Student: The target is a DUF465 domain-containing protein: MFHEFRDEISVLKASNPHFDKIFEQHNQLDDDIKTAEQQNASDAEINQMKKQKLKLKDEIHAMIMEYKEQQKPKHV

The starting antibody Fv is: VH: QITLKESGPTLVKPTQTLTLTCTFSGFSLSLYFIRVSWIRQPPGKALEWLALILYLNVQANNPSLKSRLTVTKDTSKNQVVLTMTNMDPVDTATYYCARYTYAEKVIYWGQGTLVTVSS VL: DIQMTQSPSSLSTSVGDRVTITCRASQGIDDKLAWYQQKPGKAPKLLIYEASNLASGVASRFSGSGSGTDFTFTISSLQPEDVATYFCQQKDKPPYTFGQGTKLEIK

Here is the predicted structure of the unmutated complex.
Amino acid sequence: MFHEFRDEISVLKASNPHFDKIFEQHNQLDDDIKTAEQQNASDAEINQMKKQKLKLKDEIHAMIMEYKEQQKPKHV
Amino acid sequence: QITLKESGPTLVKPTQTLTLTCTFSGFSLSLYFIRVSWIRQPPGKALEWLALILYLNVQANNPSLKSRLTVTKDTSKNQVVLTMTNMDPVDTATYYCARYTYAEKVIYWGQGTLVTVSS
Amino acid sequence: DIQMTQSPSSLSTSVGDRVTITCRASQGIDDKLAWYQQKPGKAPKLLIYEASNLASGVASRFSGSGSGTDFTFTISSLQPEDVATYFCQQKDKPPYTFGQGTKLEIK
Repeated sequence: MFHEFRDEISVLKASNPHFDKIFEQHNQLDDDIKTAEQQNASDAEINQMKKQKLKLKDEIHAMIMEYKEQQKPKHV
Repeated sequence: QITLKESGPTLVKPTQTLTLTCTFSGFSLSLYFIRVSWIRQPPGKALEWLALILYLNVQANNPSLKSRLTVTKDTSKNQVVLTMTNMDPVDTATYYCARYTYAEKVIYWGQGTLVTVSS
Repeated sequence: DIQMTQSPSSLSTSVGDRVTITCRASQGIDDKLAWYQQKPGKAPKLLIYEASNLASGVASRFSGSGSGTDFTFTISSLQPEDVATYFCQQKDKPPYTFGQGTKLEIK
């Protein structure tokens, strides 16, 4: 997930506890979805898990983009 | 503070059904991030993974025991229950419940309960 | 089932020594490996998750490396309190099997 932002993710995980928390929650949910698929859980259960995973992914991306914007030089 | 505690009988006769309860405090079992495992360890031997229950009713059971195992959760009592049928002396072990979340980077274990199966 | 083979089965060494324990999976598990410490009469304690990440509150002398099938756990400088049995566990596919353990003792 977001391999093109590996350096940004590394910095954010070390410096921002909230980012680290949601990043790890995304990883856990990713693993839980794989387990649910392996155990033939219902489509409704899997889709609910996937919807929650997407919300976390969107939040992670937004935080990465905000961090990158903060690293740009300001210009009048 | 998050705590887990196993409760149930410590002595069971062969062929009987074991019911163990894991009671949680400090968090709710209704959260998306709930992953609870049952693990046992025969005296002096390796750990054996038994079962996992996830968010909703999704569970995975060790296939070597799958017909004997049932894991349920009761969110109103904040409990996870392991049921294991047709107990045999080889099932003598310390039984643990455990909770892991990636966010906390730690596993919370119960203290364990020794279940002895003998005539 | 994915089988986990741990080596050595027991190890006796001195305070301050570097300790190395290996774990081999019967098939590729990426980085989905955990390392645990267990002292007599106690539940296991997570030390390393996802092959190389230090768990919360764990001393920095503990480390892990590897991916795929071959994994290594290291104590950089053995302390008296590190006397325990150490286990690996694969977390890629159920059943989430453990290695047979390594008993670590001080000479």

Where do they meet?

Tutor: On a largely helical surface running from target Asp20 to Leu56. HC and LC mark the antibody's heavy and light chain residues, numbered sequentially along each chain; unmarked residues are the target's. All structures and outcomes here are computed, not measured.

Student: What happens with HC Arg35 to Trp and HC Ala103 to Asn?

Tutor: The mutant ranks far worse than the start, our initial reference. There, HC Arg35 in CDR-H1 forms a salt bridge with Asp32, and HC Ala103 in CDR-H3 rests against Lys21. The mutant cannot be placed reliably, perhaps because tryptophan cannot supply that charge pair.

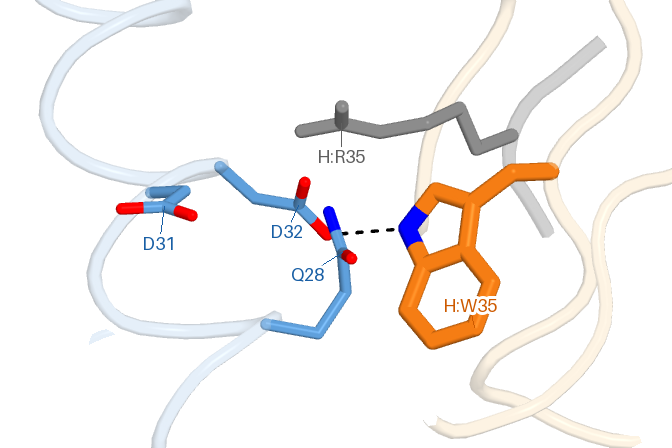
HC Arg35 to Trp near Gln28, Asp31 and Asp32, with the old side chain gray, the new orange and the target blue. Throughout, dashed lines are the polar contacts of just the one model drawn; the description keeps to bonds found in a majority of the models.

Student: And HC Tyr32 to Asn, HC Val58 to Arg and LC Asp92 to Lys?

Tutor: That ranks worse. In CDR-H2, HC Arg58 keeps valine's contact with Ala36 and adds Met49, a hydrogen bond to Gln39 and a salt bridge to Glu45. However, HC Leu56 and HC Ala60 lose Glu45 and Gln39, respectively, and HC Asn32 lacks tyrosine's contact with Gln52. The arginine may simply displace its neighbours.

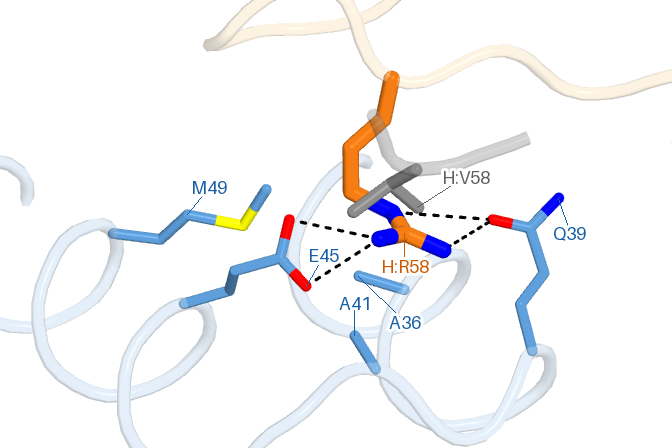
HC Val58 to Arg near Ala36, Gln39, Glu45 and Met49.

Student: What about HC Leu54 to Ile, HC Leu56 to Tyr and LC Lys32 to Glu?

Tutor: This ranks better and becomes the reference. In CDR-H2, HC Ile54 keeps Asp32 but loses Thr35, while HC Tyr56 trades Glu45 for hydrophobic Met49. HC Arg35 gains Gln28. These shifts apparently outweigh placing LC Glu32 near the like-charged Asp31.

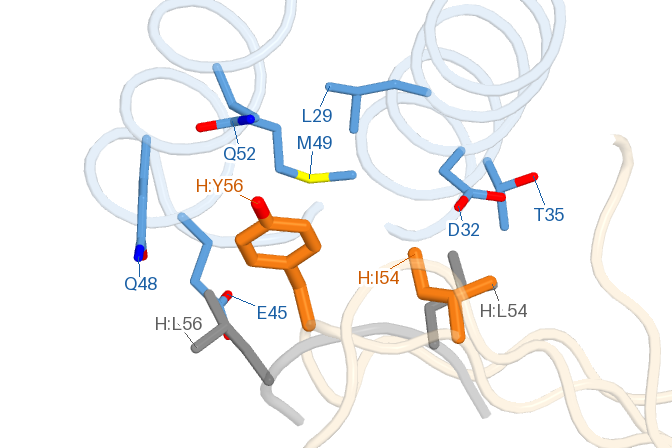
HC Leu56 to Tyr and HC Leu54 to Ile near Asp32, Thr35, Glu45 and Met49.

Student: And HC Tyr56 back to Leu, with HC Thr101 to Asp?

Tutor: The pair is expected to enhance affinity and is carried forward. Where tyrosine met only Met49, HC Leu56 reaches Glu45, Gln48 and Met49, suggesting a snugger fit. HC Asp101 gives up threonine's faint touch on Gln28, and its contribution cannot be separated.

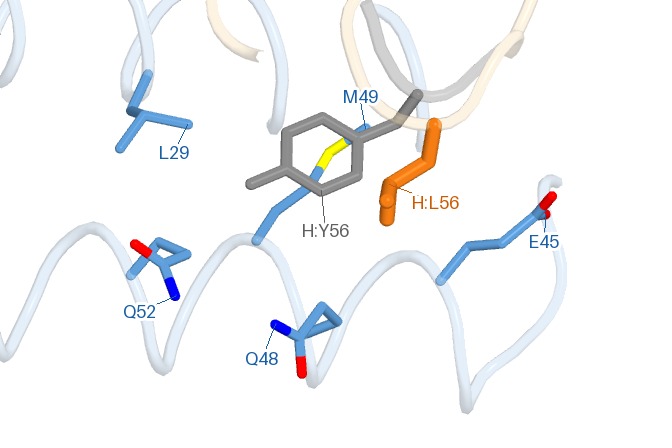
HC Tyr56 to Leu near Glu45, Gln48 and Met49.

Student: How do HC Arg35 to Asp, HC Ile54 to Lys and LC Asp92 to Glu fare?

Tutor: They are predicted to be severely damaging, leaving no dependable complex. In the reference, HC Arg35 bonds to Asp32 and Thr35, HC Ile54 lies against both and Met49, and LC Asp92 pairs with Lys34. An aspartate facing Asp32 would probably be repelled.

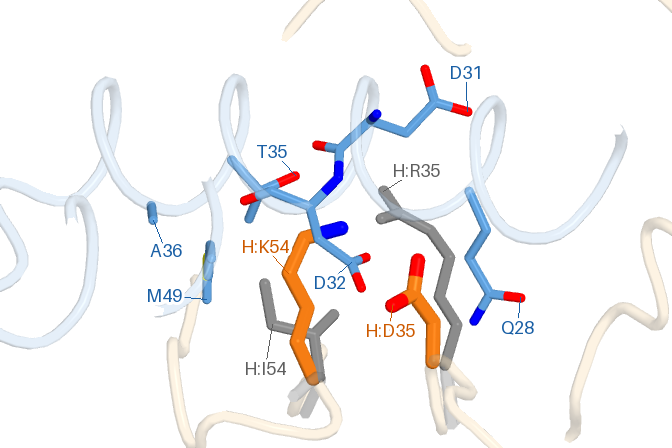
HC Ile54 to Lys and HC Arg35 to Asp, overlaid on the reference pose near Asp32, Thr35 and Met49.

Student: What of HC Ile54 to Lys, HC Tyr102 to Glu and HC Lys105 to Arg?

Tutor: This ranks far worse, and its placement is uncertain. HC Tyr102 in CDR-H3 normally lies along Glu24, Asn27, Gln28 and Asp31, hydrogen bonding to Asp31. Glutamate there would face acids, while HC Lys54 may bury a charge.

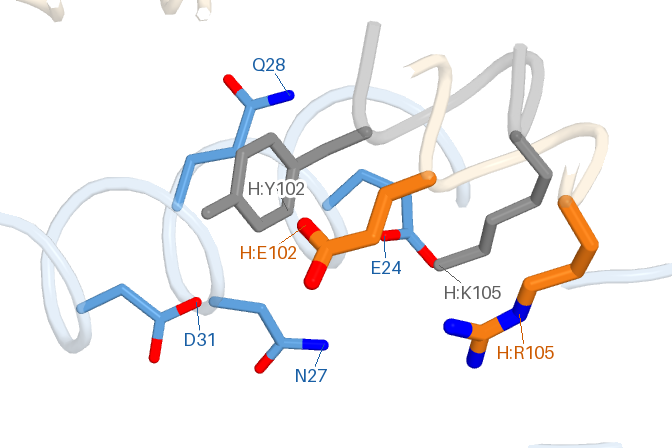
HC Tyr102 to Glu and HC Lys105 to Arg near Glu24, Asn27, Gln28 and Asp31.

Student: And HC Tyr32 to Asn, HC Tyr55 to Phe and LC Glu32 to Lys?

Tutor: They are predicted to be tolerated, ranking about level, so the reference stays. HC Phe55 covers Leu29, Met49 and Gln52 as tyrosine does, so the ring seems sufficient here. The other two positions have no lasting contact before or after.

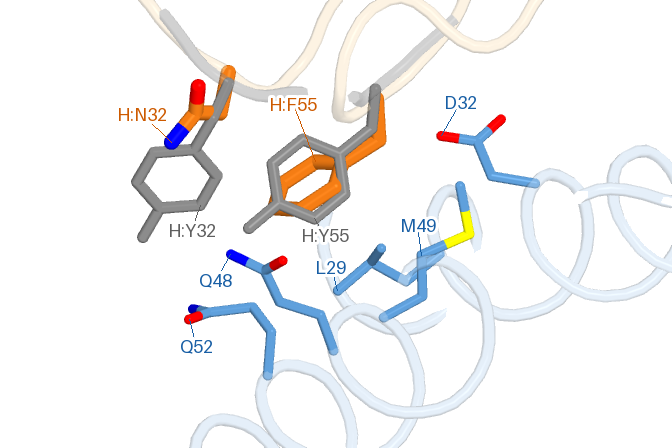
HC Tyr55 to Phe and HC Tyr32 to Asn near Leu29, Met49 and Gln52.

Student: Suppose HC Tyr55 to Phe and LC Glu32 to Lys come with HC Ile54 to Thr and LC Lys93 to Arg?

Tutor: That ranks far worse, with no trustworthy structure. The first two are tolerated in the previous mutant, so suspicion falls on the others. Threonine offers Met49 less hydrophobic surface than HC Ile54, whereas LC Lys93 only grazes Gln38.

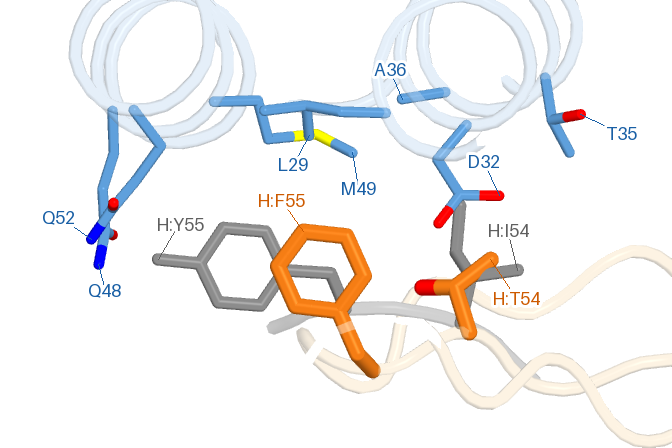
HC Tyr55 to Phe and HC Ile54 to Thr near Asp32, Thr35 and Met49.

Student: What about HC Arg35 to His, HC Tyr102 to Asp and LC Tyr96 to His?

Tutor: Affinity is expected to fall sharply. No clear pose emerges, but the substitutions plausibly remove the bridge to Asp32 and replace the ring beside Asp31 with a repelling charge.

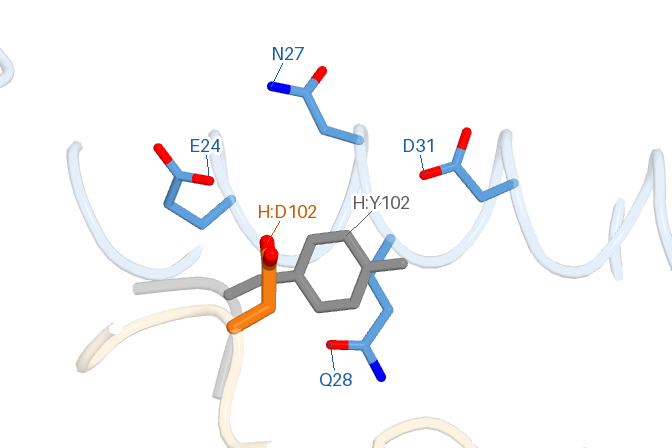
HC Tyr102 to Asp near Glu24, Asn27, Gln28 and Asp31.

Student: And HC Arg35 to Thr, HC Tyr55 to Asn and LC Tyr96 to Leu?

Tutor: The mutant ranks far worse and has no convincing placement. Short, neutral side chains probably replace neither the charge facing Asp32 nor the ring over Leu29, Met49 and Gln52.

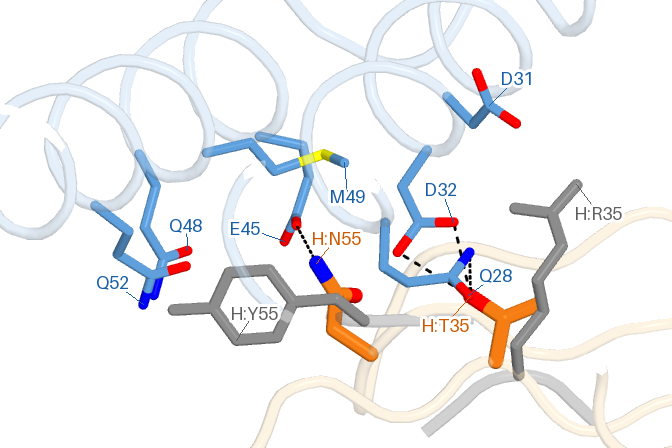
HC Tyr55 to Asn and HC Arg35 to Thr near Asp32, Met49 and Gln52.

Student: How about HC Phe33 to Ile with HC Lys105 to Arg?

Tutor: It ranks about the same and is not kept. HC Ile33 loses the ring's packing against Gln25 and Leu29, while HC Arg105 bridges Asp20 as well as Glu24, though near Lys13. Loss and gain may cancel.

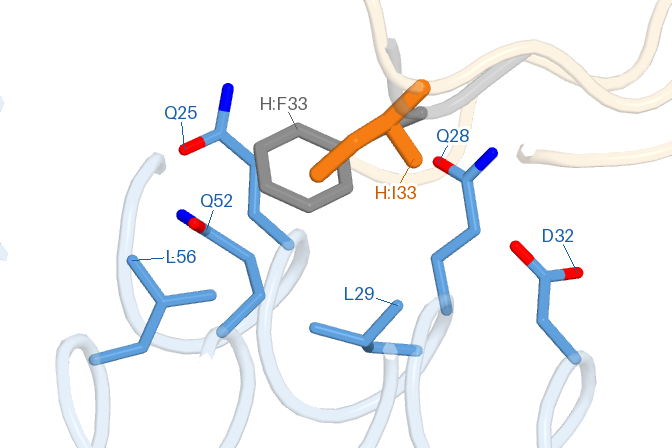
HC Phe33 to Ile near Gln25, Gln28 and Leu29.

Student: And HC Phe33 to His with HC Arg35 to Asn?

Tutor: That is predicted to be very damaging. Both new residues hydrogen bond to Asp32, but its salt bridge disappears, as does phenylalanine's packing. Neutral hydrogen bonds seem a poor replacement.

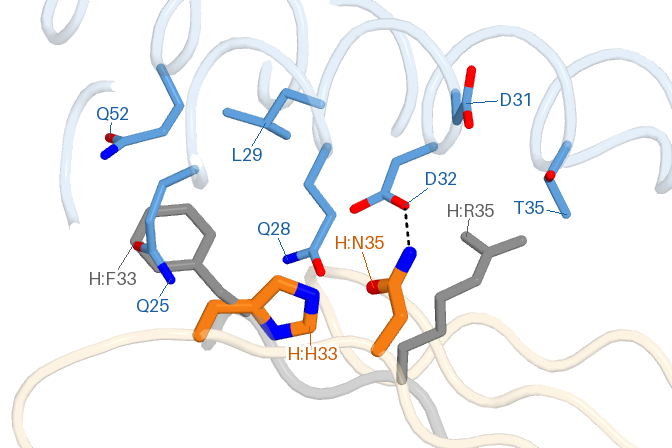
HC Phe33 to His and HC Arg35 to Asn near Gln25, Gln28 and Asp32.

Student: What happens with HC Tyr32 to Ile, HC Ile34 to Val, HC Asn57 to Asp and HC Ala103 to Ser?

Tutor: Together they are predicted to be advantageous, giving a new reference. HC Ile32 now meets Gln52, HC Ser103 meets Lys21, and HC Tyr55 gains a hydrogen bond to Gln48. HC Val34 only brushes Gln28, and HC Asp57 has no steady partner. No single substitution can take the credit.

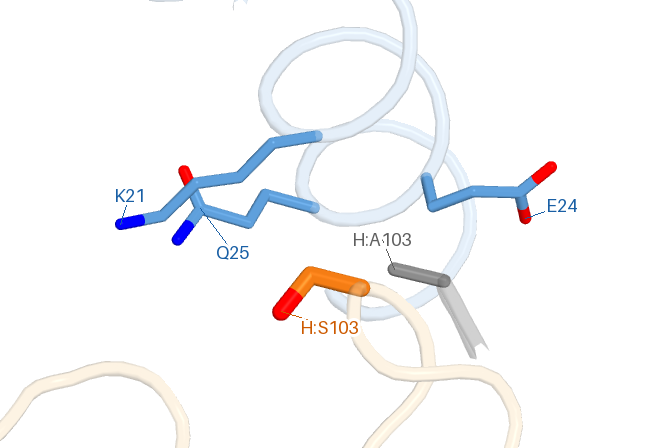
HC Ala103 to Ser near Lys21, Glu24 and Gln25.

Student: And HC Tyr55 to His with HC Ser103 to Arg?

Tutor: Predicted affinity hardly changes, and the reference stands. Histidine keeps a ring against Met49 and Gln52, hydrogen bonding to Gln52 instead of Gln48. HC Arg103 bridges Asp20, but HC Lys105 switches from Asp20 to Glu24. The extra contacts bring no evident benefit.

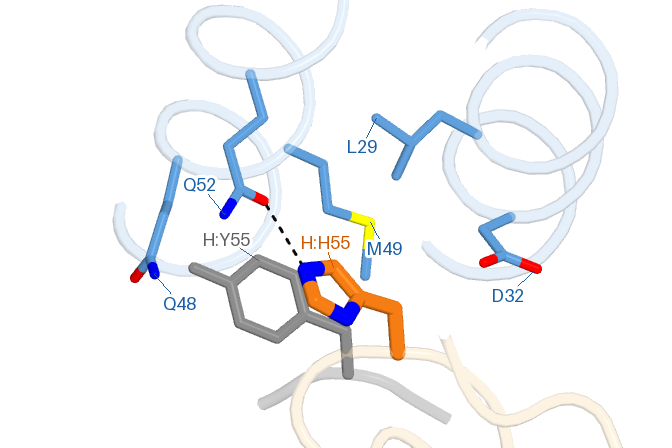
HC Tyr55 to His near Gln48, Met49 and Gln52.

Student: What of HC Ile32 to Leu, HC Arg35 to Thr and LC Pro94 to Asn?

Tutor: They are expected to reduce affinity greatly. HC Thr35 bonds to Gln28 instead of Asp32 and Thr35, and HC Leu32 loses Gln52. Every mutant lacking HC Arg35 ranks far worse, which implicates its salt bridge, although it is never changed alone.

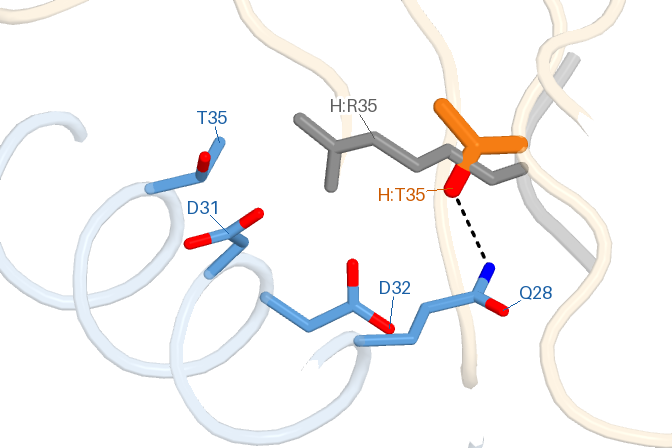
HC Arg35 to Thr near Gln28, Asp32 and Thr35.

Student: And HC Ile32 to Tyr, HC Tyr55 to Phe, HC Tyr102 to Phe and HC Ser103 to Ala?

Tutor: This ranks far worse. The phenylalanines keep most of the packing but lose the hydrogen bonds to Gln48 and Asp31. Those hydroxyls may matter, though the reversions also lose contacts: HC Tyr32 leaves Gln52 and HC Ala103 leaves Lys21.

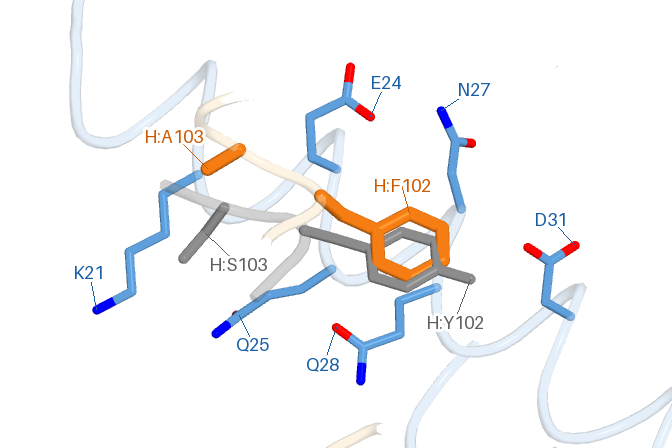
HC Tyr102 to Phe and HC Ser103 to Ala near Lys21, Glu24 and Asp31.

Student: How about HC Val34 to Thr, HC Tyr55 to Phe, HC Gln59 to Glu and HC Lys105 to Arg?

Tutor: It ranks worse. HC Phe55 loses Gln48, a possible cause, while HC Arg105 adds a bridge to Glu24 but approaches positive Lys13. The other two positions remain marginal contacts.

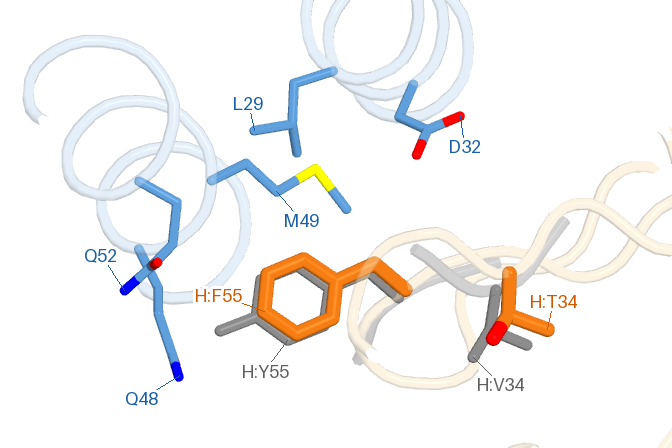
HC Tyr55 to Phe and HC Val34 to Thr near Gln48, Met49 and Gln52.

Student: And HC Ile54 to Arg, HC Ser103 to Lys and LC Tyr96 to Ala?

Tutor: They are predicted to be highly damaging, with no reliable pose. Arginine may fit poorly where HC Ile54 nestles against Asp32, Thr35 and Met49. Losing LC Tyr96, which skims Thr35 and Gln38, could also contribute.

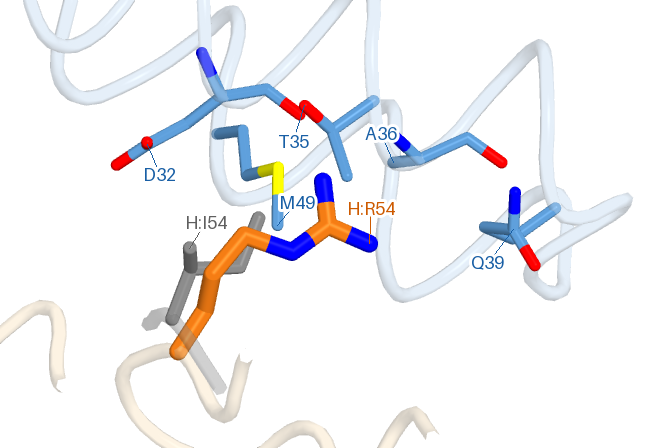
HC Ile54 to Arg, overlaid on the reference pose near Asp32, Thr35 and Met49.

Student: Which design ranks best overall?

Tutor: The one carrying HC Ile32, HC Val34, HC Ile54, HC Asp57, HC Asp101, HC Ser103 and LC Glu32, which ranks far better than the start: VH: QITLKESGPTLVKPTQTLTLTCTFSGFSLSLIFVRVSWIRQPPGKALEWLALIIYLDVQANNPSLKSRLTVTKDTSKNQVVLTMTNMDPVDTATYYCARYDYSEKVIYWGQGTLVTVSS VL: DIQMTQSPSSLSTSVGDRVTITCRASQGIDDELAWYQQKPGKAPKLLIYEASNLASGVASRFSGSGSGTDFTFTISSLQPEDVATYFCQQKDKPPYTFGQGTKLEIK

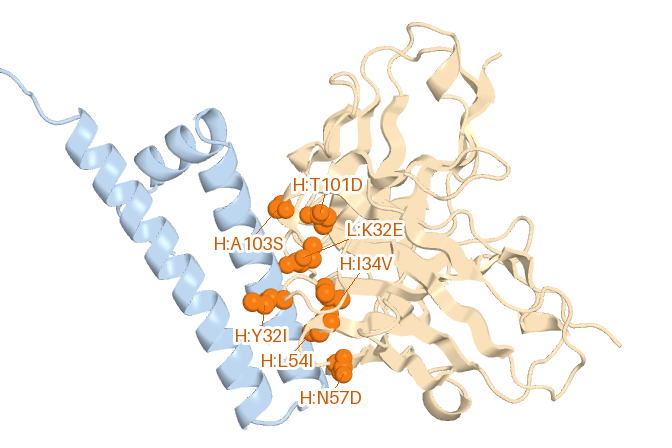
The final complex, target pale blue and binder pale orange, with side chains that differ from the start as orange spheres.

Student: What does this target want from a binder?

Tutor: At the acidic centre, the predictions favor HC Arg35 paired with Asp32, and HC Tyr102 lying along the helix with its hydroxyl at Asp31. Around Met49, they favor aliphatic HC Ile54, HC Leu56 and HC Val58, plus a ring at HC position 55, preferably one that can hydrogen bond. At the edges, a positive HC residue 105 suits Asp20 or Glu24, and LC Asp92 complements Lys34.

They argue against replacing HC Arg35, putting polar or charged residues at HC position 54, or placing acids at HC position 102, though each lesson is inferred from substitutions made in combination.